The target is the C1q domain-containing protein of Dreissena polymorpha: MPQVHFFARIREGQLRLSPGQDIILKTAEINEGQCYDVASGKFTVSVSGRYAFAFQYCVQANQNGYIDIVKQGTTLERSTFQTSNTGYQCMLMQTFTTAAISDQIWVRSAPDFSGSYLFDNMYTKLTSFSGVLMLL

The starting antibody Fv, numbered sequentially along each chain, is: VH: QVQLVQSGAEVKKPGSSVKVSCKASGGSFSNFPLSWVRQAPGQGLEWMGGIFPIFGITNYAQKFQGRVTITADESTSTAYMELSSLRSEDTAVYYCARLGDEIGGGATLAVWGQGTMVTVSS VL: QSVLTQPPSVSGAPGQRVTISCTGGNSNIELDNDVHWYQQLPGAAPKLLIYGNDFRPSGVPDRFSGSQSGTSASLAITGLQADDEADYYCQSVDYDKEIAFFGGGTQLTVL

Here is the predicted structure of the unmutated complex.
Amino acid sequence: MPQVHFFARIREGQLRLSPGQDIILKTAEINEGQCYDVASGKFTVSVSGRYAFAFQYCVQANQNGYIDIVKQGTTLERSTFQTSNTGYQCMLMQTFTTAAISDQIWVRSAPDFSGSYLFDNMYTKLTSFSGVLMLL
Amino acid sequence: QVQLVQSGAEVKKPGSSVKVSCKASGGSFSNFPLSWVRQAPGQGLEWMGGIFPIFGITNYAQKFQGRVTITADESTSTAYMELSSLRSEDTAVYYCARLGDEIGGGATLAVWGQGTMVTVSS
Amino acid sequence: QSVLTQPPSVSGAPGQRVTISCTGGNSNIELDNDVHWYQQLPGAAPKLLIYGNDFRPSGVPDRFSGSQSGTSASLAITGLQADDEADYYCQSVDYDKEIAFFGGGTQLTVL
Repeated sequence: MPQVHFFARIREGQLRLSPGQDIILKTAEINEGQCYDVASGKFTVSVSGRYAFAFQYCVQANQNGYIDIVKQGTTLERSTFQTSNTGYQCMLMQTFTTAAISDQIWVRSAPDFSGSYLFDNMYTKLTSFSGVLMLL
Repeated sequence: QVQLVQSGAEVKKPGSSVKVSCKASGGSFSNFPLSWVRQAPGQGLEWMGGIFPIFGITNYAQKFQGRVTITADESTSTAYMELSSLRSEDTAVYYCARLGDEIGGGATLAVWGQGTMVTVSS
Repeated sequence: QSVLTQPPSVSGAPGQRVTISCTGGNSNIELDNDVHWYQQLPGAAPKLLIYGNDFRPSGVPDRFSGSQSGTSASLAITGLQADDEADYYCQSVDYDKEIAFFGGGTQLTVL
């Protein structure tokens, strides 16, 4: 079974995201198969198969998060999240897809909305993007 | 908008301790990191440490590790910085500063207290 | 503690453009996180000027702008005014050690 598995965390940057802005997770804590590129924020498929992807993020109080997981620019899953005035709140997105060699998967602020206001800090490291090859 | 109001100036002898308070009003306290920054006369800004009050997580600059203690009281929306074993070079203005309610995170210091002058002399 | 290197001073005439650099040191840390900029007027507490490399808080004039490339960040001030005479600090973090740190500061003189 080929081992393709990544887990990446955001640094401080990109907490205020414009519509359509790609999210770049610069700290790859796990990058088996070397398929996640911390410069572009894109995972490139090296082994065709069935994959699971997850993205956790938090949104500032009284703000919005509109986040896509995309494959080749096409939305696999979208979350919309509007927080109340009681502090930041967090969401986990998960999706599954069949992917072919050279397909790219990444996360972005959804292009048709007003943008996304994430909350994170160096104390808690709340934001992560991950993926794993499940089946060939 | 959150405002930070600090305790008044203090004169201390070498070897003693000082505890400076920073009260937040007009906004949330517990869910935002708060930092302490000092500035000796004629010198630059120096980050001492910070706290994330809701979790009680603290981090300190290596230079101050072992001498500084940062705490928070959520019921009064007040942070404290205690610096022990004071020396003459600890004479400085001490600021509290924190993330603003509308600014997204990290160690960004959007809101500053007025500063507290601590003078260490014999 | 990490090192952010700023020029000790810069100067410009009214109406001119000046830039202030902030470069990550080679000692313990590269500048690979966001950079924030602060203005400190004489006798005052610091004020946030730019955050996240290039975002302006509400109330900061658009003649202040920030940028980042590689391990270096820059603050640009256009249309220089006498009231811009102040000390300017960059700030970043060491994400692995979970600490923040400032540059040494830059004194701006308006001629």

All structures and binding effects described here are predicted by computation, and none is measured in a laboratory.

The first candidate makes the light A100F substitution in CDR-L3, where alanine only grazes target Met122. It performs on a par with the starting design in silico and is not kept. Phenylalanine does rest against Met122, but the added contact brings no evident benefit.

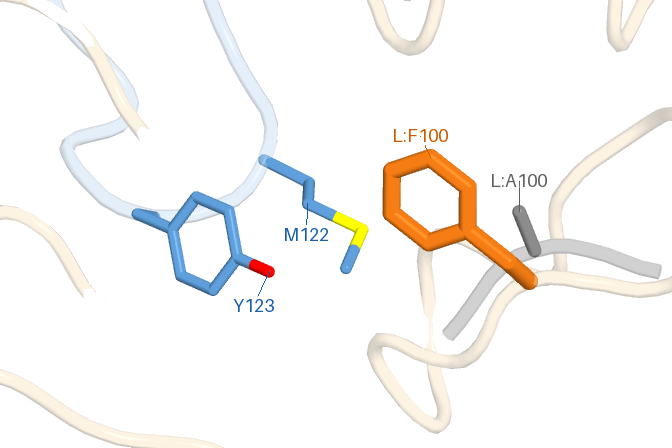
Light A100F beside target Met122 and Tyr123, with the old side chain in gray, the new one in orange and target residues in blue. Each close-up shows one of several predicted models, with close polar atoms joined by dashes; the description keeps to bonds found in a majority of the models.

Heavy P33V replaces a CDR-H1 proline that lies against target Tyr123. This candidate underperforms in silico, so proline stays. The model cannot place the variant reliably, and contacts therefore offer no explanation, although proline's rigid ring may help shape the loop.

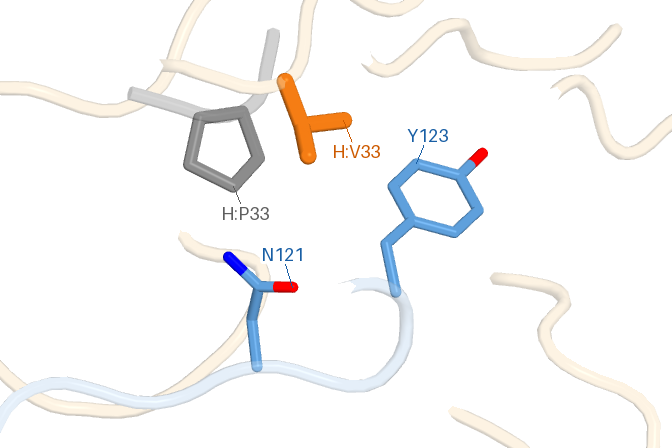
Heavy P33V with target Asn121 and Tyr123.

In CDR-L2, light F55E puts an acid where phenylalanine leans on target Arg16. The computed result is a tie, and the starting design remains the running best. Glutamate also lies along Arg16 but forms no salt bridge, which may be why the complementary charge adds nothing.

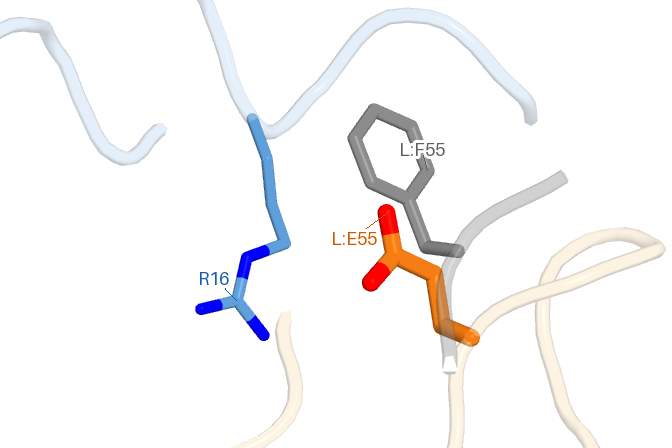
Light F55E with target Arg16.

Light D34S shortens a CDR-L1 aspartate that sits against target Glu12. The candidate comes out level in silico and is set aside. Serine only skims target Glu12 and Gly13, so any relief from separating the acids may be offset by lost contact.

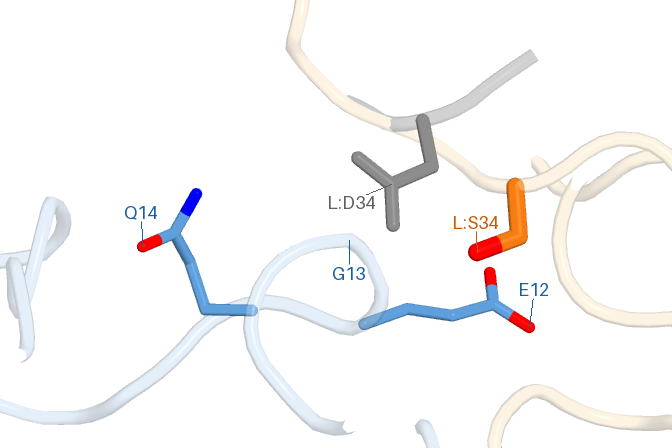
Light D34S with target Glu12, Gly13 and Gln14.

Heavy A107D changes a CDR-H3 alanine whose backbone hydrogen-bonds to target Glu12. It outperforms the starting design in silico and becomes the running best. Aspartate settles against target Asn121 and Met122 and hydrogen-bonds to the Met122 backbone. Elsewhere, heavy Phe52 reaches Asn121, and heavy Gly105 and light Tyr51 engage target Gln14, while heavy Asn31 leaves target Tyr88. A short carboxylate is a good partner for backbone amides, and it plausibly anchors CDR-H3 to this target loop.

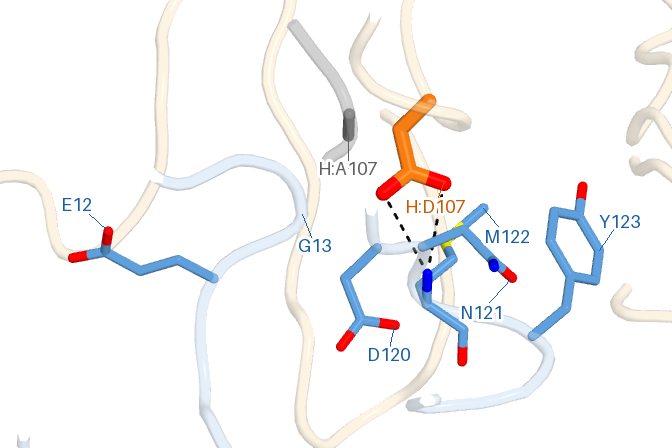
Heavy A107D among target Glu12, Gly13, Asp120, Asn121, Met122 and Tyr123.

Light E98R reverses the charge of a CDR-L3 glutamate that forms a salt bridge with target Lys125. Predicted performance is essentially unchanged, and glutamate is retained. Arginine hydrogen-bonds to the backbone of target Tyr123 instead, and light Phe55 picks up target Tyr117, while contacts with target Gln14 and Gln60 drop away. The salt bridge seems replaceable when other contacts compensate.

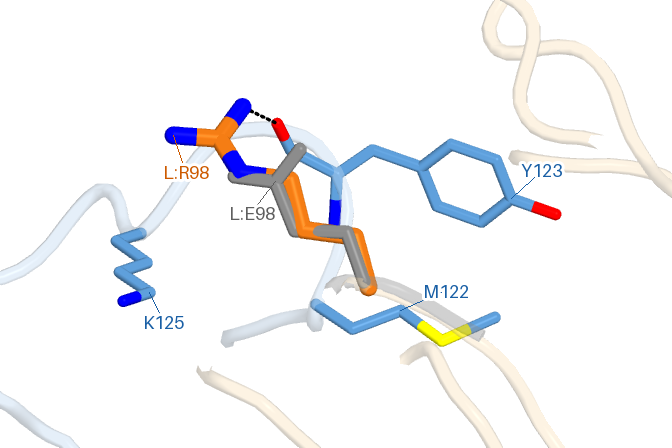
Light E98R with target Met122, Tyr123 and Lys125.

Light D34N swaps acid for amide in CDR-L1, where the running best holds aspartate close to the like charge of target Glu12. In silico, the candidate outperforms the running best and takes its place. Asparagine hydrogen-bonds to the backbone of target Gln14, and light Asp32 gains a salt bridge with target Lys26, though heavy Asp107 loses touch with target Asn121. Serine also removed the charge, without benefit in the earlier background, so the gain probably depends on the amide's hydrogen bond as well as on reduced repulsion.

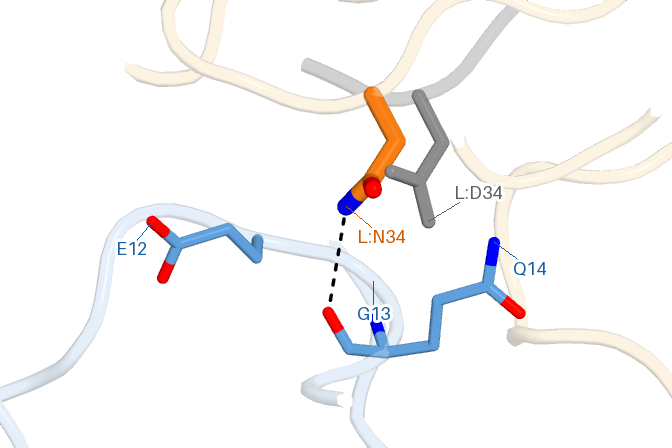
Light D34N with target Glu12, Gly13 and Gln14.

Heavy F55R exchanges a CDR-H2 phenylalanine resting on target Thr124 for arginine. The substitution underperforms in silico and is dropped. Arginine hardly reaches Thr124, heavy Trp47 and Phe52 lose target Met122 and Asn121 respectively, and the salt bridge to target Lys26 disappears. A flat, nonpolar ring appears to suit this spot better than a flexible cation.

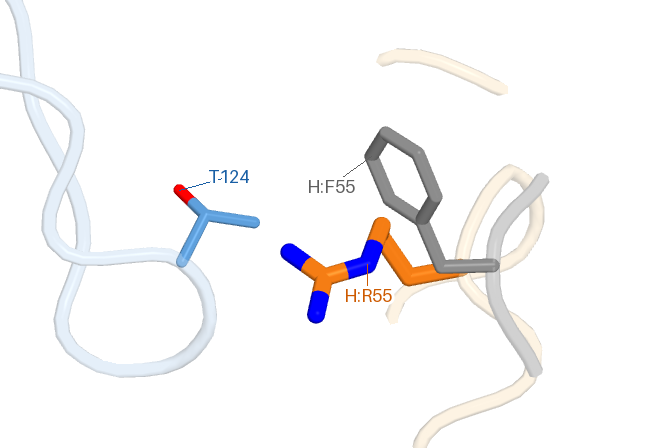
Heavy F55R with target Thr124.

Heavy G105K adds a long, basic side chain to a CDR-H3 glycine whose backbone hydrogen-bonds to target Gln14. Against the running best, it underperforms in silico. Lysine merely brushes target Gln14 and Phe119, and the hydrogen bond is lost, as is the backbone pairing of heavy Gly106 with target Asp120. Lysine likely disturbs the loop while offering little in return.

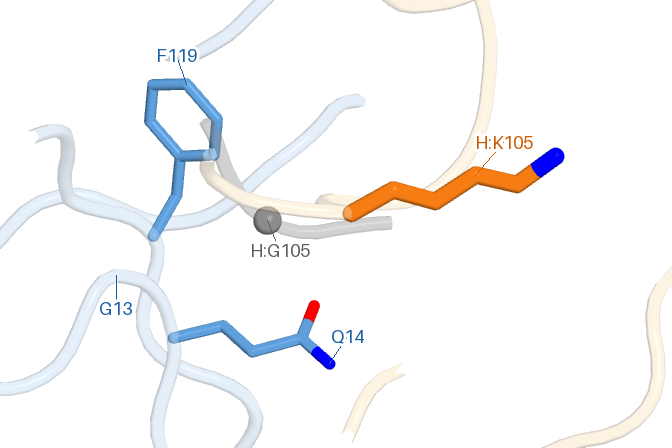
Heavy G105K with target Gly13, Gln14 and Phe119.

The next candidate combines heavy D107F with light E98D. Heavy Asp107 hydrogen-bonds to the backbone of target Gly13, and light Glu98 pairs with target Lys125. The combination underperforms by a wide margin in silico, and neither substitution is kept. No dependable model of the complex emerges to explain this. Replacing a small polar anchor with a bulky ring is a plausible cause, but its effect cannot be separated from that of shortening the light-chain acid.

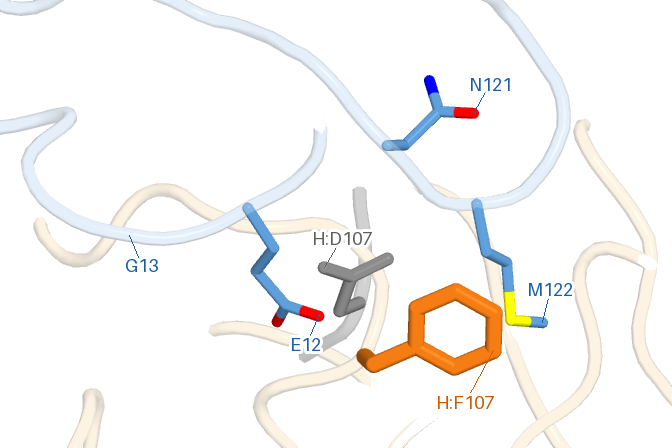
Heavy D107F with target Glu12, Gly13, Asn121 and Met122.

Heavy G105D comes together with light I99V. The glycine bonds through its backbone to target Gln14, while the CDR-L3 isoleucine has only glancing contact with target Met122. This pair outperforms the running best in silico, and both are carried forward. Aspartate fits against target Gly13 and Gln14, and valine remains peripheral. The backbones of heavy Ile103 and Gly104 gain hydrogen bonds to target Gln60 and Gln14 respectively, and light Asp32 closes against target Arg11, while light Tyr51 leaves Gln14. The contacts suggest a better-seated CDR-H3, but neither substitution is tested alone.

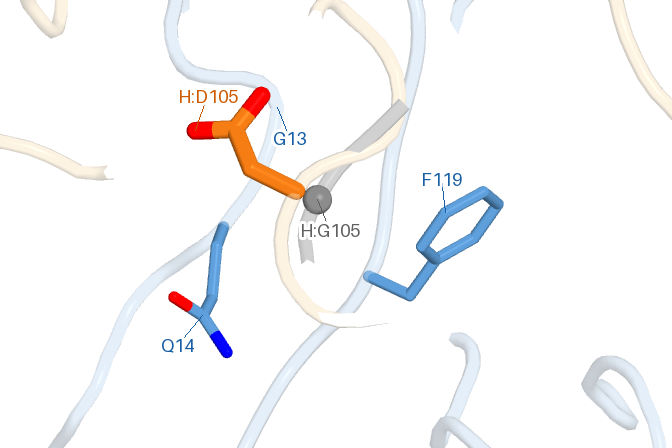
Heavy G105D with target Gly13, Gln14 and Phe119.

Light D54E lengthens a CDR-L2 aspartate that makes a salt bridge with target Arg16. The longer acid underperforms in silico and is not adopted. It finds no lasting contact with the target, and the backbone hydrogen bonds of heavy Ile103 and Gly104 vanish too. Since the charge is unchanged, this pairing probably depends on side-chain length.

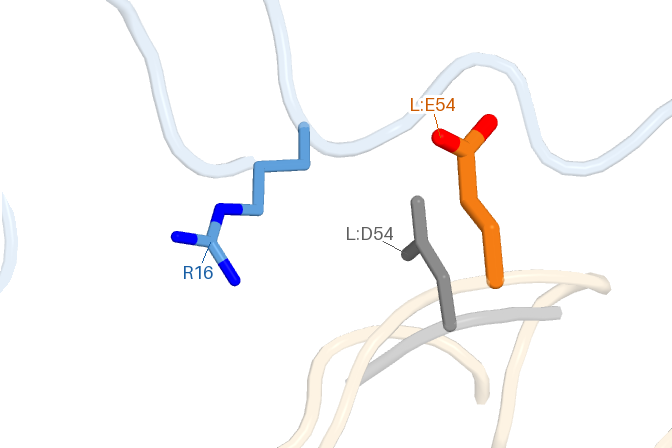
Light D54E with target Arg16.

Heavy D105S and light E98L each remove an acid, the former lying against target Gly13 and Gln14, the latter bridging to target Lys125. Together they underperform in silico, leaving the running best in place. Serine keeps Gln14 but loses Gly13, and leucine makes only faint contact with target Met122 and Lys125. Heavy Ile103 and Gly104 again lose their hydrogen bonds. A looser CDR-H3, the missing salt bridge or both could be responsible.

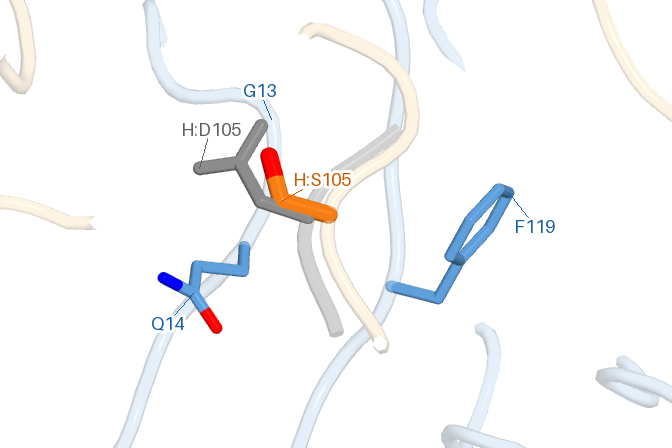
Heavy D105S with target Gly13, Gln14 and Phe119.

Light D32W and light E98W put tryptophans in CDR-L1 and CDR-L3. Light Asp32 touches target Lys26 and forms a salt bridge with target Arg11, as light Glu98 does with target Lys125. The candidate underperforms in silico, so both acids stay. Trp32 lies against Lys26 and Trp98 against target Met122 and Lys125, but the salt bridges are gone, along with hydrogen bonds to the backbone of target Glu12 and Gly13. Added bulk apparently fails to repay the lost polar contacts, though each substitution's share is unknown.

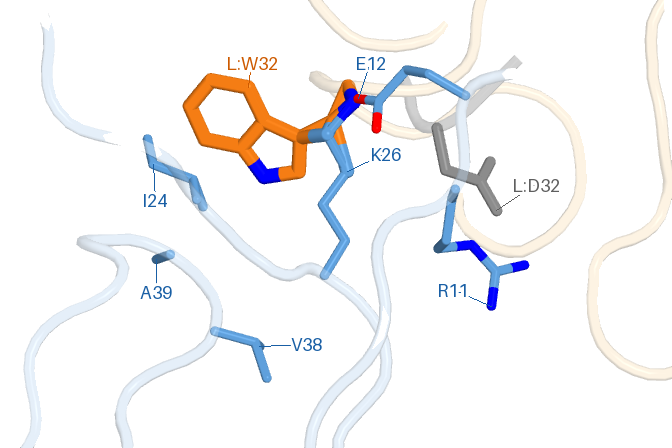
Light D32W among target Arg11, Glu12, Ile24, Lys26, Val38 and Ala39.

Light Y95N alters a CDR-L3 tyrosine that contacts target Arg11, Glu12, Asn121 and Met122. Its hydrogen bonds reach the target backbone at Glu12, Gly13 and Met122, and its own backbone bonds to target Lys125. In silico, this candidate underperforms severely and is discarded. Asparagine is left with marginal contacts to Arg11, Glu12 and Lys125, and CDR-H3 loses hydrogen bonds to target Gln14 and Gln60. Tyrosine seems to span the neighboring target loops in a way that a short amide cannot.

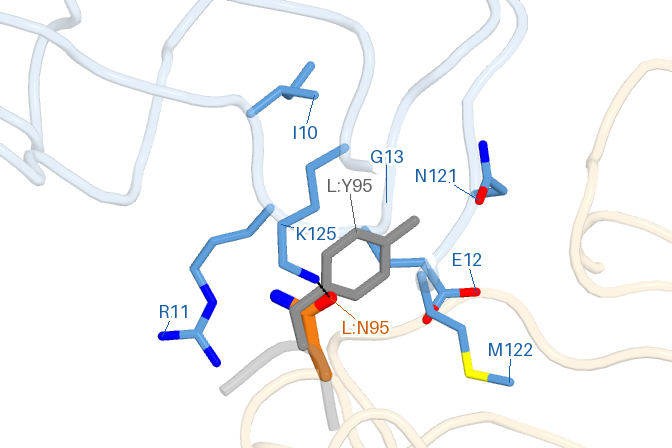
Light Y95N among target Ile10, Arg11, Glu12, Gly13, Asn121, Met122 and Lys125.

Heavy G50L introduces a branched side chain at a CDR-H2 glycine just within reach of target Tyr123. It greatly underperforms the running best in silico, and glycine remains. Leucine does contact Tyr123, but heavy Phe52 and Ile57 lose that ring, and heavy Trp47 loses target Met122. Glycine probably leaves the room Tyr123 needs to settle among its partners.

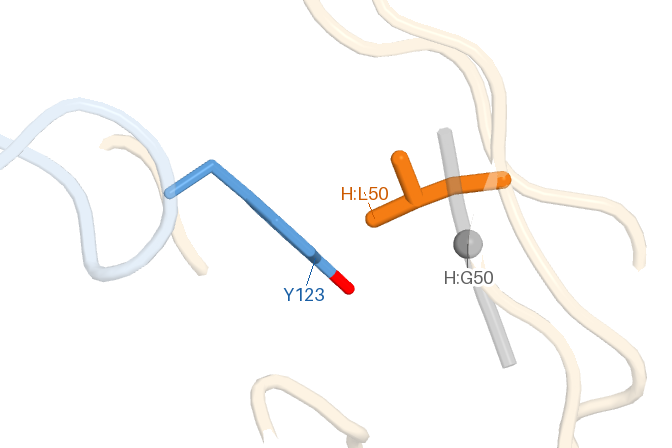
Heavy G50L with target Tyr123.

The best design overall carries heavy G105D and A107D with light D34N and I99V. It far outperforms the starting design in silico, and its interface is modelled with confidence. Its sequence is: VH: QVQLVQSGAEVKKPGSSVKVSCKASGGSFSNFPLSWVRQAPGQGLEWMGGIFPIFGITNYAQKFQGRVTITADESTSTAYMELSSLRSEDTAVYYCARLGDEIGDGDTLAVWGQGTMVTVSS VL: QSVLTQPPSVSGAPGQRVTISCTGGNSNIELDNNVHWYQQLPGAAPKLLIYGNDFRPSGVPDRFSGSQSGTSASLAITGLQADDEADYYCQSVDYDKEVAFFGGGTQLTVL

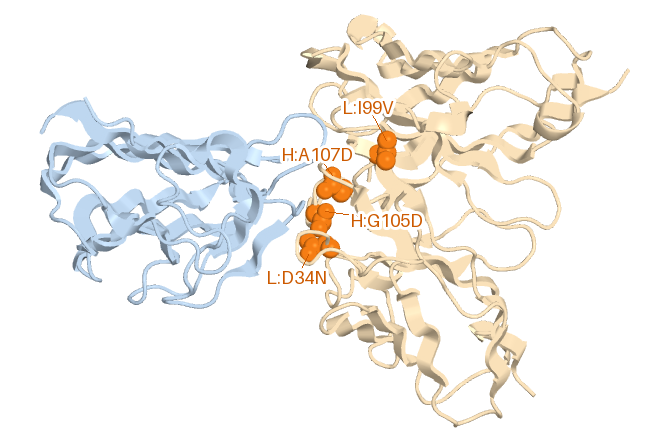
The whole final complex, with the target in pale blue, the binder in pale orange and the side chains that differ from the start as orange spheres.

The predictions favor a binder that holds target Arg11 to Gln14 and Asp120 to Lys125 at once, with hydrogen bonds to their backbone. Light Tyr95 spans these stretches with a ring and a hydroxyl, and heavy Asp107 links them with a short acid. Beside target Glu12, light position 34 does best with a neutral amide that reaches the Gln14 backbone. Aspartate is favored at heavy 105, although that evidence comes only in combination with light Val99.

Around target Met122, Tyr123 and Thr124, the models prefer a largely nonpolar cradle of heavy Pro33, Trp47, Phe52, Phe55 and Ile57, with heavy Gly50 leaving space. Light-chain acids meet the target's basic residues: Asp32 and Asp96 at Arg11, Asp54 at Arg16, and Glu98 at Lys125. Light 54 prefers the shorter acid, whereas light 98 tolerates arginine.

For predicted binding, the changes to avoid are shrinking light Tyr95, filling the space at heavy 50, replacing heavy Pro33 with valine, and placing long cations at heavy 55 or 105. Large aromatics at heavy 107 or light 32 are also suspect, though they are tested only alongside substitutions at light 98.